Target: HTH crp-type domain-containing protein from Magnetospirillum.

Target sequence: MLALSDTCTAAITGRGGLCACLNATLLGRLRAVAGDVRLDAGEVLFAAGSPADALYGVRHGAVMLCAWVGAERRQILSFHFSGDMVGFTDGGRHHATAIALGRASLCRIPETEMDNDPALRGHVMGILRRNLSQSLDMQVRLGRMSAAERVRALLTELHGRLGGGGELHLPMRIAEMADYLGLRPETVSREMSALRQAGVVGAFTHDGMLPILRPDGL

Starting nanobody, numbered sequentially along the chain: QVQLVESGGGLVQAGGSLRLSCAASGFTVSDASMHWYRQAPGKEREWVAAIIGRGGRIHYADSVKGRFTISRDNAKNTVYLQMNSLKPEDTAVYYCNVIVRGPDGYIGSYWGQGTQVTVSS

Computed backbone of the complex, before any changes:
């Protein structure tokens, strides 16, 4: 794969990510200090309240960042795919819980490595700025968009982040989409059906892929 | 139905030991992320330790590392916190928390009622 690609922001070829954006020297240093983390589906990467002493770069799979309001009301704050990072905090402790959606592998980068490496810190800052922009966009979606607009915006976002091809492998179920969008699962299902009736997306394949028939209709 | 029942708290002298238990029902502890938290009077709840997933990945807060040991007994569906070399600063209500996938695939977060640990000088 393109392990030494030109930039993290350019490496969307399914193997993109922090490791793909780094030059050979920095990648060598990262391999010397980075840990390998492998998670089964549903396994916690870090819990709310636990020490935030490392950042995590997703190599393969997907991770969701979750908060619960009481026992039963889950809000998904963000999804993290190959090339994304999770674990940013301003208070030394995680605000939310990170959970693998399916089998996942990640690089664990001790927080102190950011302090010691300006080039690594620069790349990580770029990722943080993108996460901030995504969070700001999400505030507008939750506050001012209809259910239909939210579902379309999510599919547009995922289509762009996951390769932009004619099929989209959704790494999450309808329940996770609903908890991300602040909608009931039935509402998300209904809006997905409306997009299919309009010829924008197809029926899910046996492999769980969603055909994107008219990307401009998202 | 997910339920967690903590036990094993009590009054102990500084330097002593206690073992807390978290008996779980409605899920299998080996499939879950099991956590201990504690809350001292007037303070925010503090994360203490975790044993996570089938691999049993173990983590500790710095304040307890070397003194506390988390373990699980899959046959009894129970998680333990062995607390050695206890200090007055360890005085708190200790809570068991689980993050677990239910039968419908939903991943939830559940809490026990807590058990009091008091360490006197």
């Amino acid at each position: 794969m393109l392990a030494l690609s030109d930039t993290c922001t350019a490496a969307i070829t399914g193997r993109g990510g922090l490791c793909a954006c780094l030059n050979a020297t920095l990648l060598g240093r990262l391999r010397a200090v980075a840990g390998d983390v492998r998670l089964d589906a549903g396994e916690v990467l870090f819990a709310a309240g636990s020490p935030a002493d490392a950042l995590y770069g997703v190599r393969h799979g997907a991770v969701m960042l979750c908060a619960w309001v009481g026992a039963e009301r889950r809000q998904i704050l963000s999804f993290h795919f190959s090339g994304d990072m999770v674990g940013f905090t301003d208070g030394g402790r995680h605000h939310a819980t990170a959970i693998a959606l399916g089998r996942a592998s990640l690089c664990r980068i001790p927080e102190t490595e950011m302090d010691n490496d300006p080039a690594l810190r620069g790349h990580v800052m770029g990722i943080l700025r993108r996460n901030l922009s995504q969070s700001l966009d999400m505030q507008v979606r939750l506050g001012r968009m209809s259910a239909a607009e939210r579902v379309r915006a999510l599919l547009t976002e995922l289509h762009g982040r996951l390769g932009g091809g004619g099929e989209l492998h959704l790494p999450m179920r309808i329940a996770e989409m609903a908890d991300y969008l602040g909608l009931r699962p039935e509402t998300v299902s209904r809006e997905m059906s409306a997009l299919r009736q309009a010829g924008v997306v197809g029926a899910f394949t046996h492999d769980g892929m969603l055909p994107i028939l008219r990307p401009d209709g998202l | 139905q997910v339920q967690l029942v903590e036990s094993g708290g009590g009054l102990v002298q500084a330097g002593g030991s206690l073992r807390l238990s978290c008996a779980a029902s409605g899920f299998t502890v080996s499939d879950a992320s099991m956590h201990w938290y504690r809350q001292a009077p007037g303070k925010e709840r503090e994360w203490v330790a975790a044993i996570i997933g089938r691999g049993g990945r173990i983590h500790y807060a710095d304040s307890v590392k070397g003194r506390f040991t988390i373990s699980r007994d899959n046959a009894k569906n129970t998680v333990y916190l062995q607390m050695n070399s206890l200090k007055p600063e360890d005085t708190a209500v200790y809570y068991c928390n689980v993050i677990v996938r239910g039968p419908d695939g939903y991943i939830g977060s559940y809490w026990g009622q807590g058990t009091q640990v008091t360490v006197s000088s």

All structures and outcomes below are computational predictions, and none has been tested experimentally.

## Variant 1: I52->T

The CDR2 mutation I52->T is predicted to improve binding over the starting design. The original isoleucine rests against target V44, whereas threonine lies against target E43 and hydrogen-bonds to it. Elsewhere, binder H35 comes into contact with target V44, and the backbone of binder R54 gains a hydrogen bond to target D40.

A small side chain with a hydroxyl probably suits this acidic loop, adding a polar contact while other binder residues keep the valine covered. This variant becomes the incumbent.

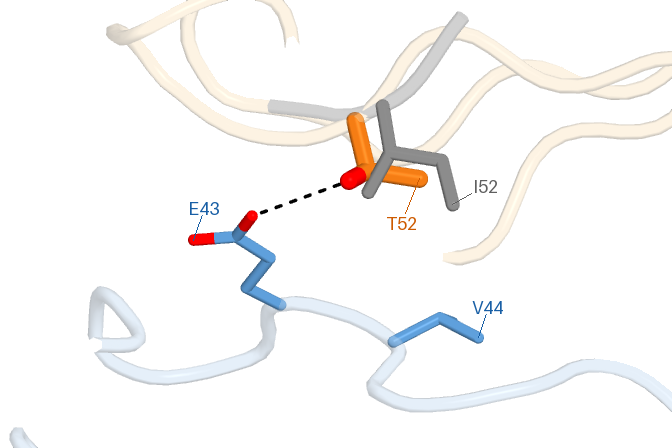
I52->T beside target E43 and V44, with the old side chain in gray, the new one in orange and target residues in blue. These views use one predicted model apiece and draw its polar contacts as dashes; the text follows the consensus of the predictions, so the two can differ.

## Variant 2: I99->L

In CDR3, I99->L underperforms the incumbent in silico by a wide margin. Binder I99 sits on a hydrophobic patch formed by target V44 and target I99. With leucine, the nanobody cannot be placed reliably on the target, so there are no new contacts to compare.

The two side chains have the same size and similar hydrophobicity, which suggests that the patch depends on the beta-branched shape of isoleucine. The incumbent keeps I99.

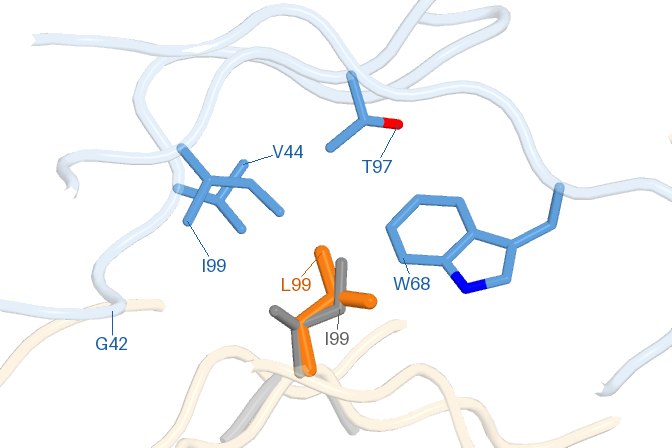
Binder I99->L among target residues including V44, W68, T97 and I99.

## Variant 3: S33->V

S33->V, in CDR1, is predicted to destabilize the complex severely. The serine nestles against target V44 and hydrogen-bonds to its backbone, while the valine variant yields no dependable binding geometry.

Valine has no hydroxyl for that bond and needs more room close to the target's main chain. Either change could account for the result. Serine stays.

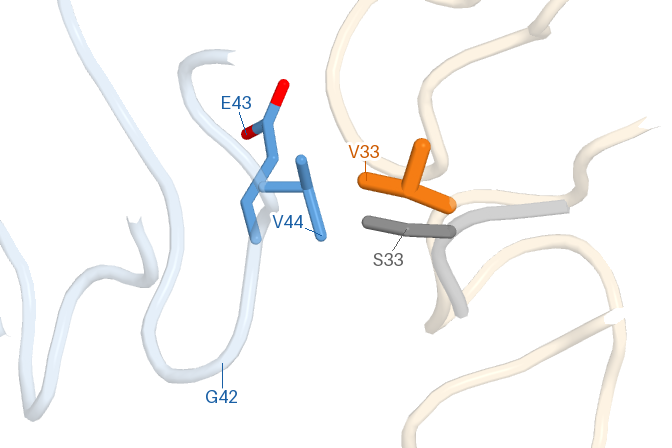
S33->V, with the variant laid onto the incumbent's pose, near target G42, E43 and V44.

## Variant 4: S109->F

The CDR3 mutation S109->F is predicted to impair binding greatly. Both serine and phenylalanine touch target W68, so the contact changes lie elsewhere. Binder R101 and I107 gain contacts with target A41 and L101, respectively. Meanwhile, framework Y37 loses its hydrogen bond to the backbone of target A48, framework W47 leaves target P51, and the backbone of binder R54 no longer bonds to target D40.

Pairing two aromatic rings can be favorable, but here the larger side chain appears to shift the nanobody at the expense of its other footholds. The mutation is dropped.

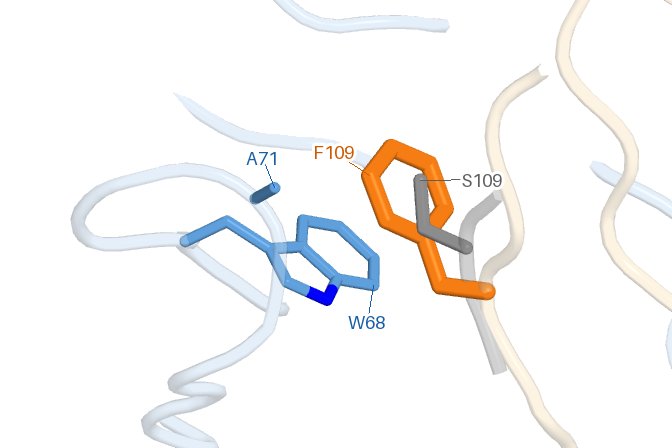
S109->F next to target W68 and A71.

## Variant 5: S33->M

With S33->M in CDR1, the design heavily underperforms the incumbent in silico. Serine offers a close contact with target V44 and a hydrogen bond to its backbone; with methionine, the position of the nanobody becomes uncertain.

Methionine is flexible and unbranched, so branching alone is unlikely to explain the trouble at this site. Like valine, it is larger than serine and lacks the hydroxyl. The incumbent is unchanged.

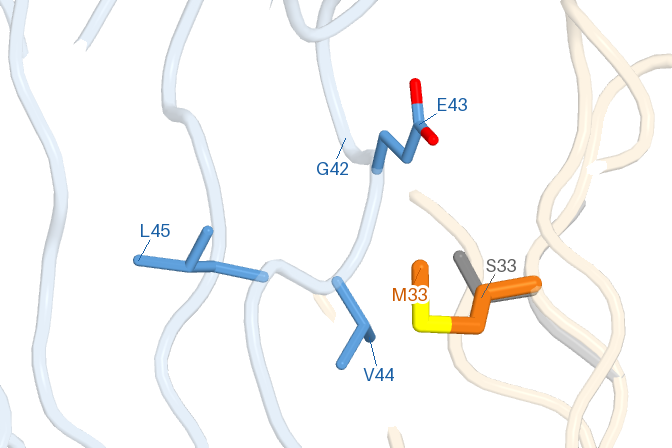
S33->M, with the variant superposed on the incumbent's pose, alongside target G42, E43, V44 and L45.

## Variant 6: R57->Y

R57->Y, in CDR2, is predicted to destabilize the complex strongly. Arginine forms a salt bridge with target E43 and a hydrogen bond to the backbone of target V44, whereas tyrosine finds no lasting partner. Binder T52 also loses its hold on target E43, and binder H35 separates from target V44.

A neutral, rigid ring cannot reproduce the charge pairing of arginine. The wider losses suggest that binder R57 also helps to seat its neighbors against the target loop, and it is retained.

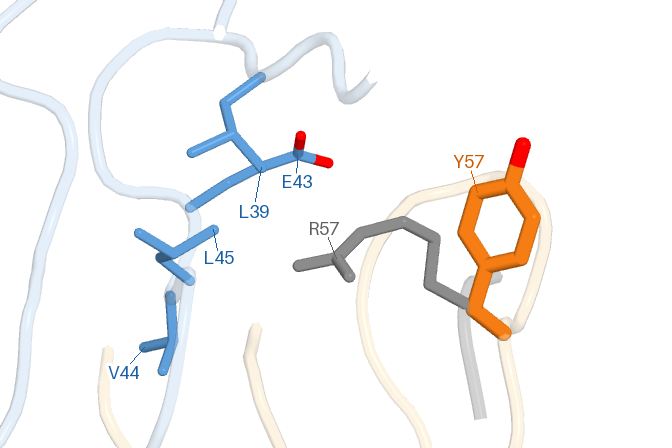
R57->Y with target L39, E43, V44 and L45.

## Variant 7: R54->N

The CDR2 mutation R54->N is predicted to impair binding. Binder R54 leans on target D40 and hydrogen-bonds to it through its own backbone. Asparagine makes no consistent contact, and the links from binder T52 to target E43 and from binder H35 to target V44 disappear too.

Asparagine could in principle make the same backbone bond, so the long, positive side chain may be what holds this part of CDR2 near the aspartate. The variant is set aside.

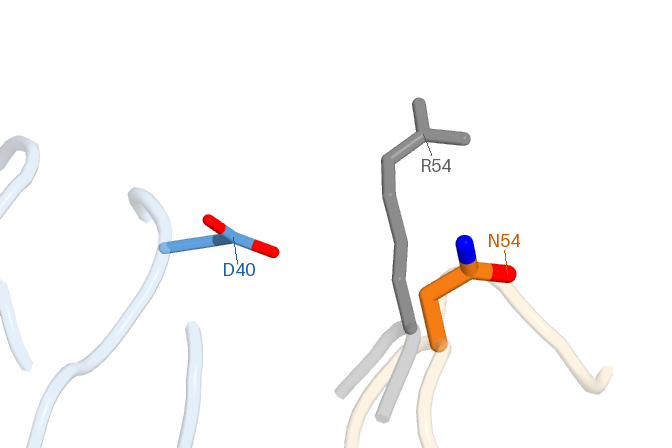
R54->N beside target D40.

## Variant 8: G108->D

G108->D, in CDR3, underperforms the incumbent in silico. Glycine only grazes target W68, while aspartate forms a hydrogen bond to it.

The contacts do not explain the outcome. The cost of partly burying a charge, or the loss of glycine's backbone freedom, may outweigh the added bond. Glycine remains.

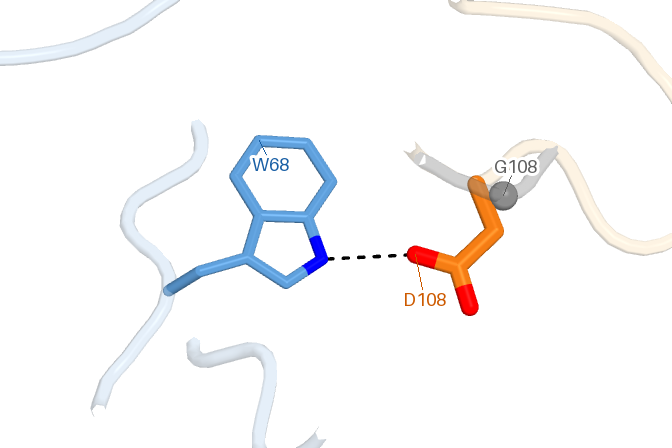
G108->D beside target W68.

## Variant 9: R57->A

In CDR2, R57->A is predicted to impair binding severely. Alanine keeps neither the salt bridge to target E43 nor the hydrogen bond to the backbone of target V44, and it makes no stable contact of its own. Binder T52 again detaches from target E43, and the backbone of binder R54 loses its bond to target D40.

Since a small replacement and a bulky one both do far worse than arginine, the likely cause is the loss of its charge and hydrogen bonding. The incumbent stands.

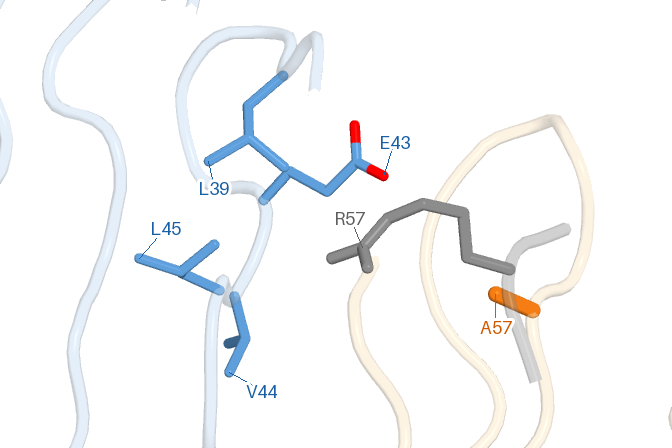
R57->A near target L39, E43, V44 and L45.

## Variant 10: G55->R

The CDR2 mutation G55->R is predicted to stabilize the complex. Glycine has no persistent contact with the target. Arginine extends to target R38, lies along it and hydrogen-bonds to its backbone.

This brings two positive charges close together, but the added packing and hydrogen bond apparently outweigh the repulsion. Nearby target D40 and E43 may also soften it. The variant becomes the incumbent, carrying both I52->T and G55->R.

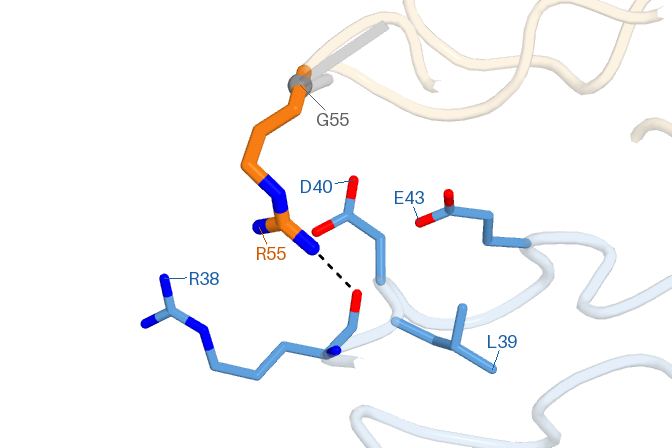
G55->R with target R38, L39, D40 and E43.

## Variant 11: T52->R

T52->R, in CDR2, greatly underperforms the new incumbent in silico. Threonine touches target E43 and hydrogen-bonds to it. Despite its positive charge, arginine does not pair with that glutamate; it reaches to target V44 and F46 and bonds to the backbone of target L45. Binder H35 loses its contact with target V44, binder R54 its bond to target D40, and binder R57 its bond to the backbone of target V44.

The long side chain probably crowds the interface and displaces contacts worth more than those it adds. Threonine is kept.

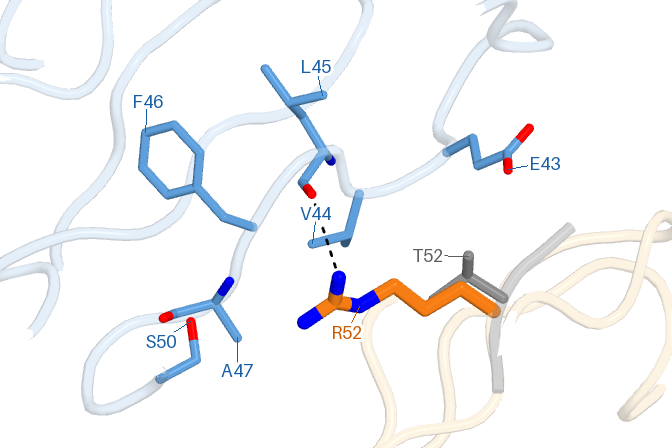
T52->R among target residues including E43, V44, L45 and F46.

## Variant 12: R101->L

The CDR3 mutation R101->L is predicted to leave binding about unchanged. Arginine sits near the like charge of target R173, while leucine contacts target A41. The backbone of binder D104 gains a hydrogen bond to target R173, and binder I107 picks up target G42.

These seemingly favorable changes bring no clear benefit, and the contacts do not show why. The repulsion may be weak to begin with. The mutation is not carried forward.

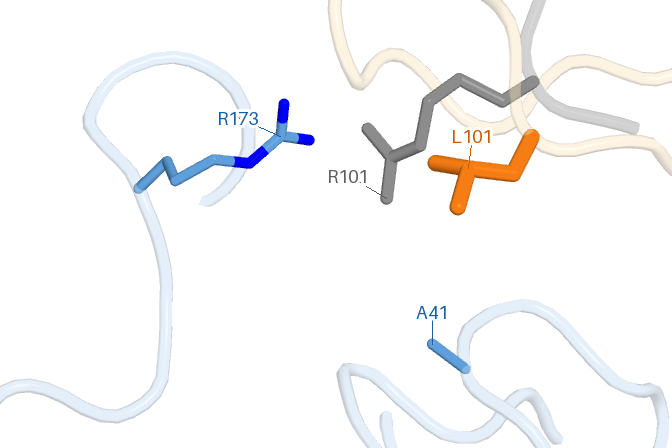
R101->L with target A41 and R173.

## Variant 13: S33->W

S33->W, in CDR1, is predicted to destabilize the complex greatly. Serine fits against target V44 and bonds to its backbone, but with tryptophan no trustworthy bound arrangement emerges.

Valine, methionine and tryptophan differ widely in shape, yet share this outcome. The simplest reading is that the position needs a small hydrogen-bonding side chain, although these variants do not separate size from polarity. The incumbent keeps S33.

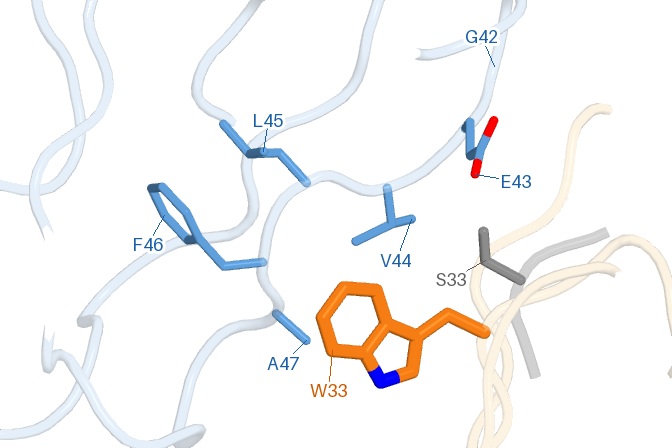
S33->W along the target loop from G42 to A47.

## Variant 14: I107->H

In CDR3, I107->H is predicted to impair binding sharply. The isoleucine side chain covers target M64 and target I99, while its backbone hydrogen-bonds to target R74. The histidine variant is placed too uncertainly for its contacts to be read.

A flat, polar imidazole is probably a poor match for the nonpolar surface that these two strand residues present. The mutation is discarded.

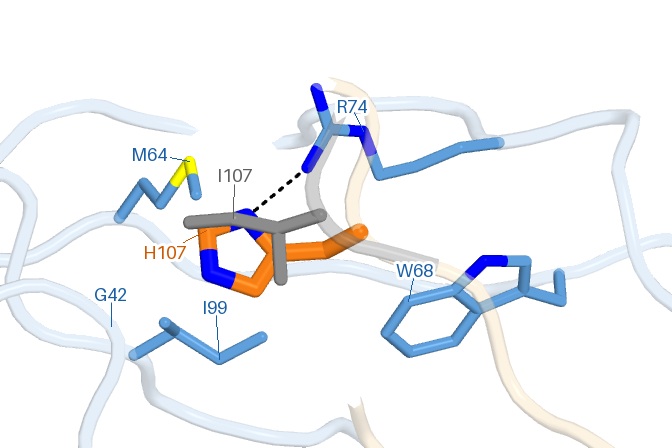
I107->H amid target G42, M64, W68, R74 and I99.

## Variant 15: T52->K

The CDR2 mutation T52->K underperforms the incumbent in silico by a large margin. Lysine gives up threonine's contacts with target E43, instead touching target V44 and bonding to the backbone of target L45. Binder R54 loses its bond to target D40, binder R55 no longer lies along target R38, and binder R57 loses its bond to the backbone of target V44.

The pattern resembles that of arginine at this position. Long, positive side chains seem to disrupt the surrounding CDR2 contacts, whereas compact isoleucine is tolerated and compact, polar threonine fits best. Threonine stays.

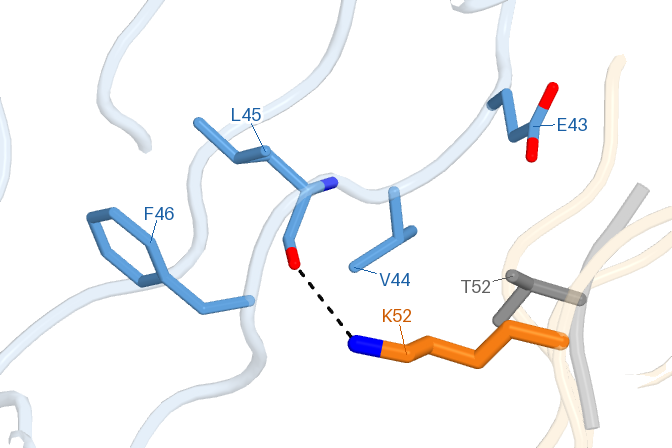
T52->K beside target E43, V44, L45 and F46.

## Variant 16: I107->D

I107->D, in CDR3, is predicted to destabilize the complex. Isoleucine's contacts with target M64 and I99, and its backbone bond to target R74, are lost. Aspartate instead lies against target R74 and forms a salt bridge with it, close to the like charge of target E176. Binder R101 gains a salt bridge to target E176, the backbone of binder G105 bonds to target R74, and binder Y106 meets target P185. Binder R55 stops resting against target R38.

CDR3 appears to rearrange around the new charge, which may explain why the penalty is smaller than for histidine. Even so, the new contacts do not seem to repay the loss of hydrophobic packing, and isoleucine is retained.

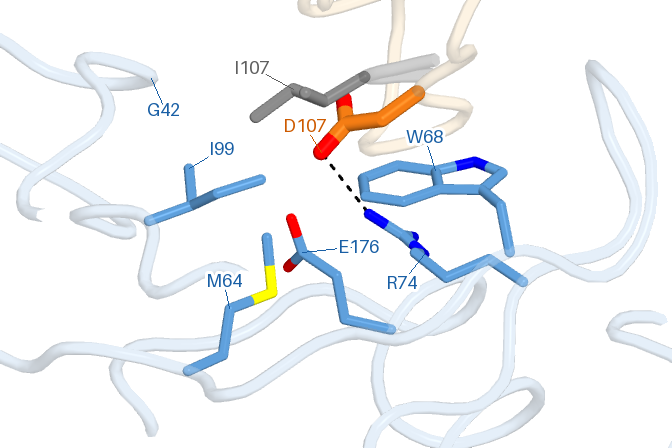
I107->D among target residues including M64, R74, I99 and E176.

## Final design

The best design is variant 10, which carries I52->T and G55->R. It far outperforms the starting nanobody in silico, and its interface is predicted with confidence.

Final sequence: QVQLVESGGGLVQAGGSLRLSCAASGFTVSDASMHWYRQAPGKEREWVAAITGRRGRIHYADSVKGRFTISRDNAKNTVYLQMNSLKPEDTAVYYCNVIVRGPDGYIGSYWGQGTQVTVSS

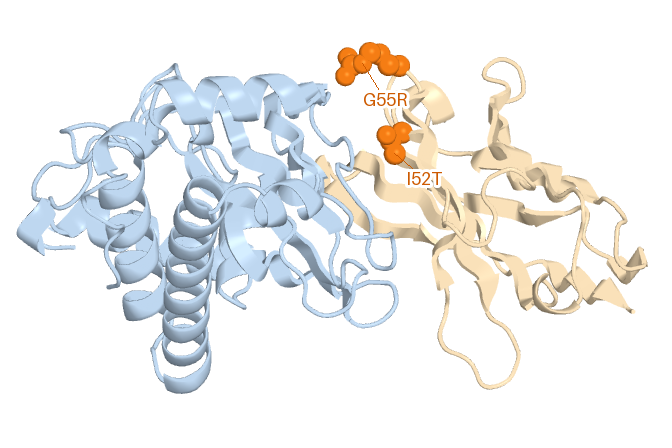
The whole final complex, with the target in pale blue, the binder in pale orange and the side chains from I52->T and G55->R as orange spheres.

## What the predictions favor

The predictions favor a binder that follows the target from R38 to P51, bonding to its exposed backbone and acidic side chains. Small hydroxyl-bearing residues are preferred at binder positions 33 and 52, with serine meeting the backbone of target V44 and threonine meeting target E43. Arginines are favored around them: R54 pairs with target D40, R57 with target E43, and R55 reaches the backbone of target R38. Framework Y37 and W47 cover target A48 to P51, although neither is varied here.

In CDR3, the predictions favor isoleucine at binder positions 99 and 107, over the nonpolar surface formed by target V44, M64, W68 and I99. Even leucine is a poor substitute at binder position 99, whereas position 101 accepts arginine or leucine about equally.

The changes to avoid are larger, hydrophobic side chains at binder position 33, long positive ones at 52, loss of arginine at 54 or 57, polar replacements at 107, aspartate at 108 and phenylalanine at 109. An extra hydrogen bond or salt bridge does not by itself improve predicted binding; the gains here come from adding contacts while leaving the neighboring ones in place.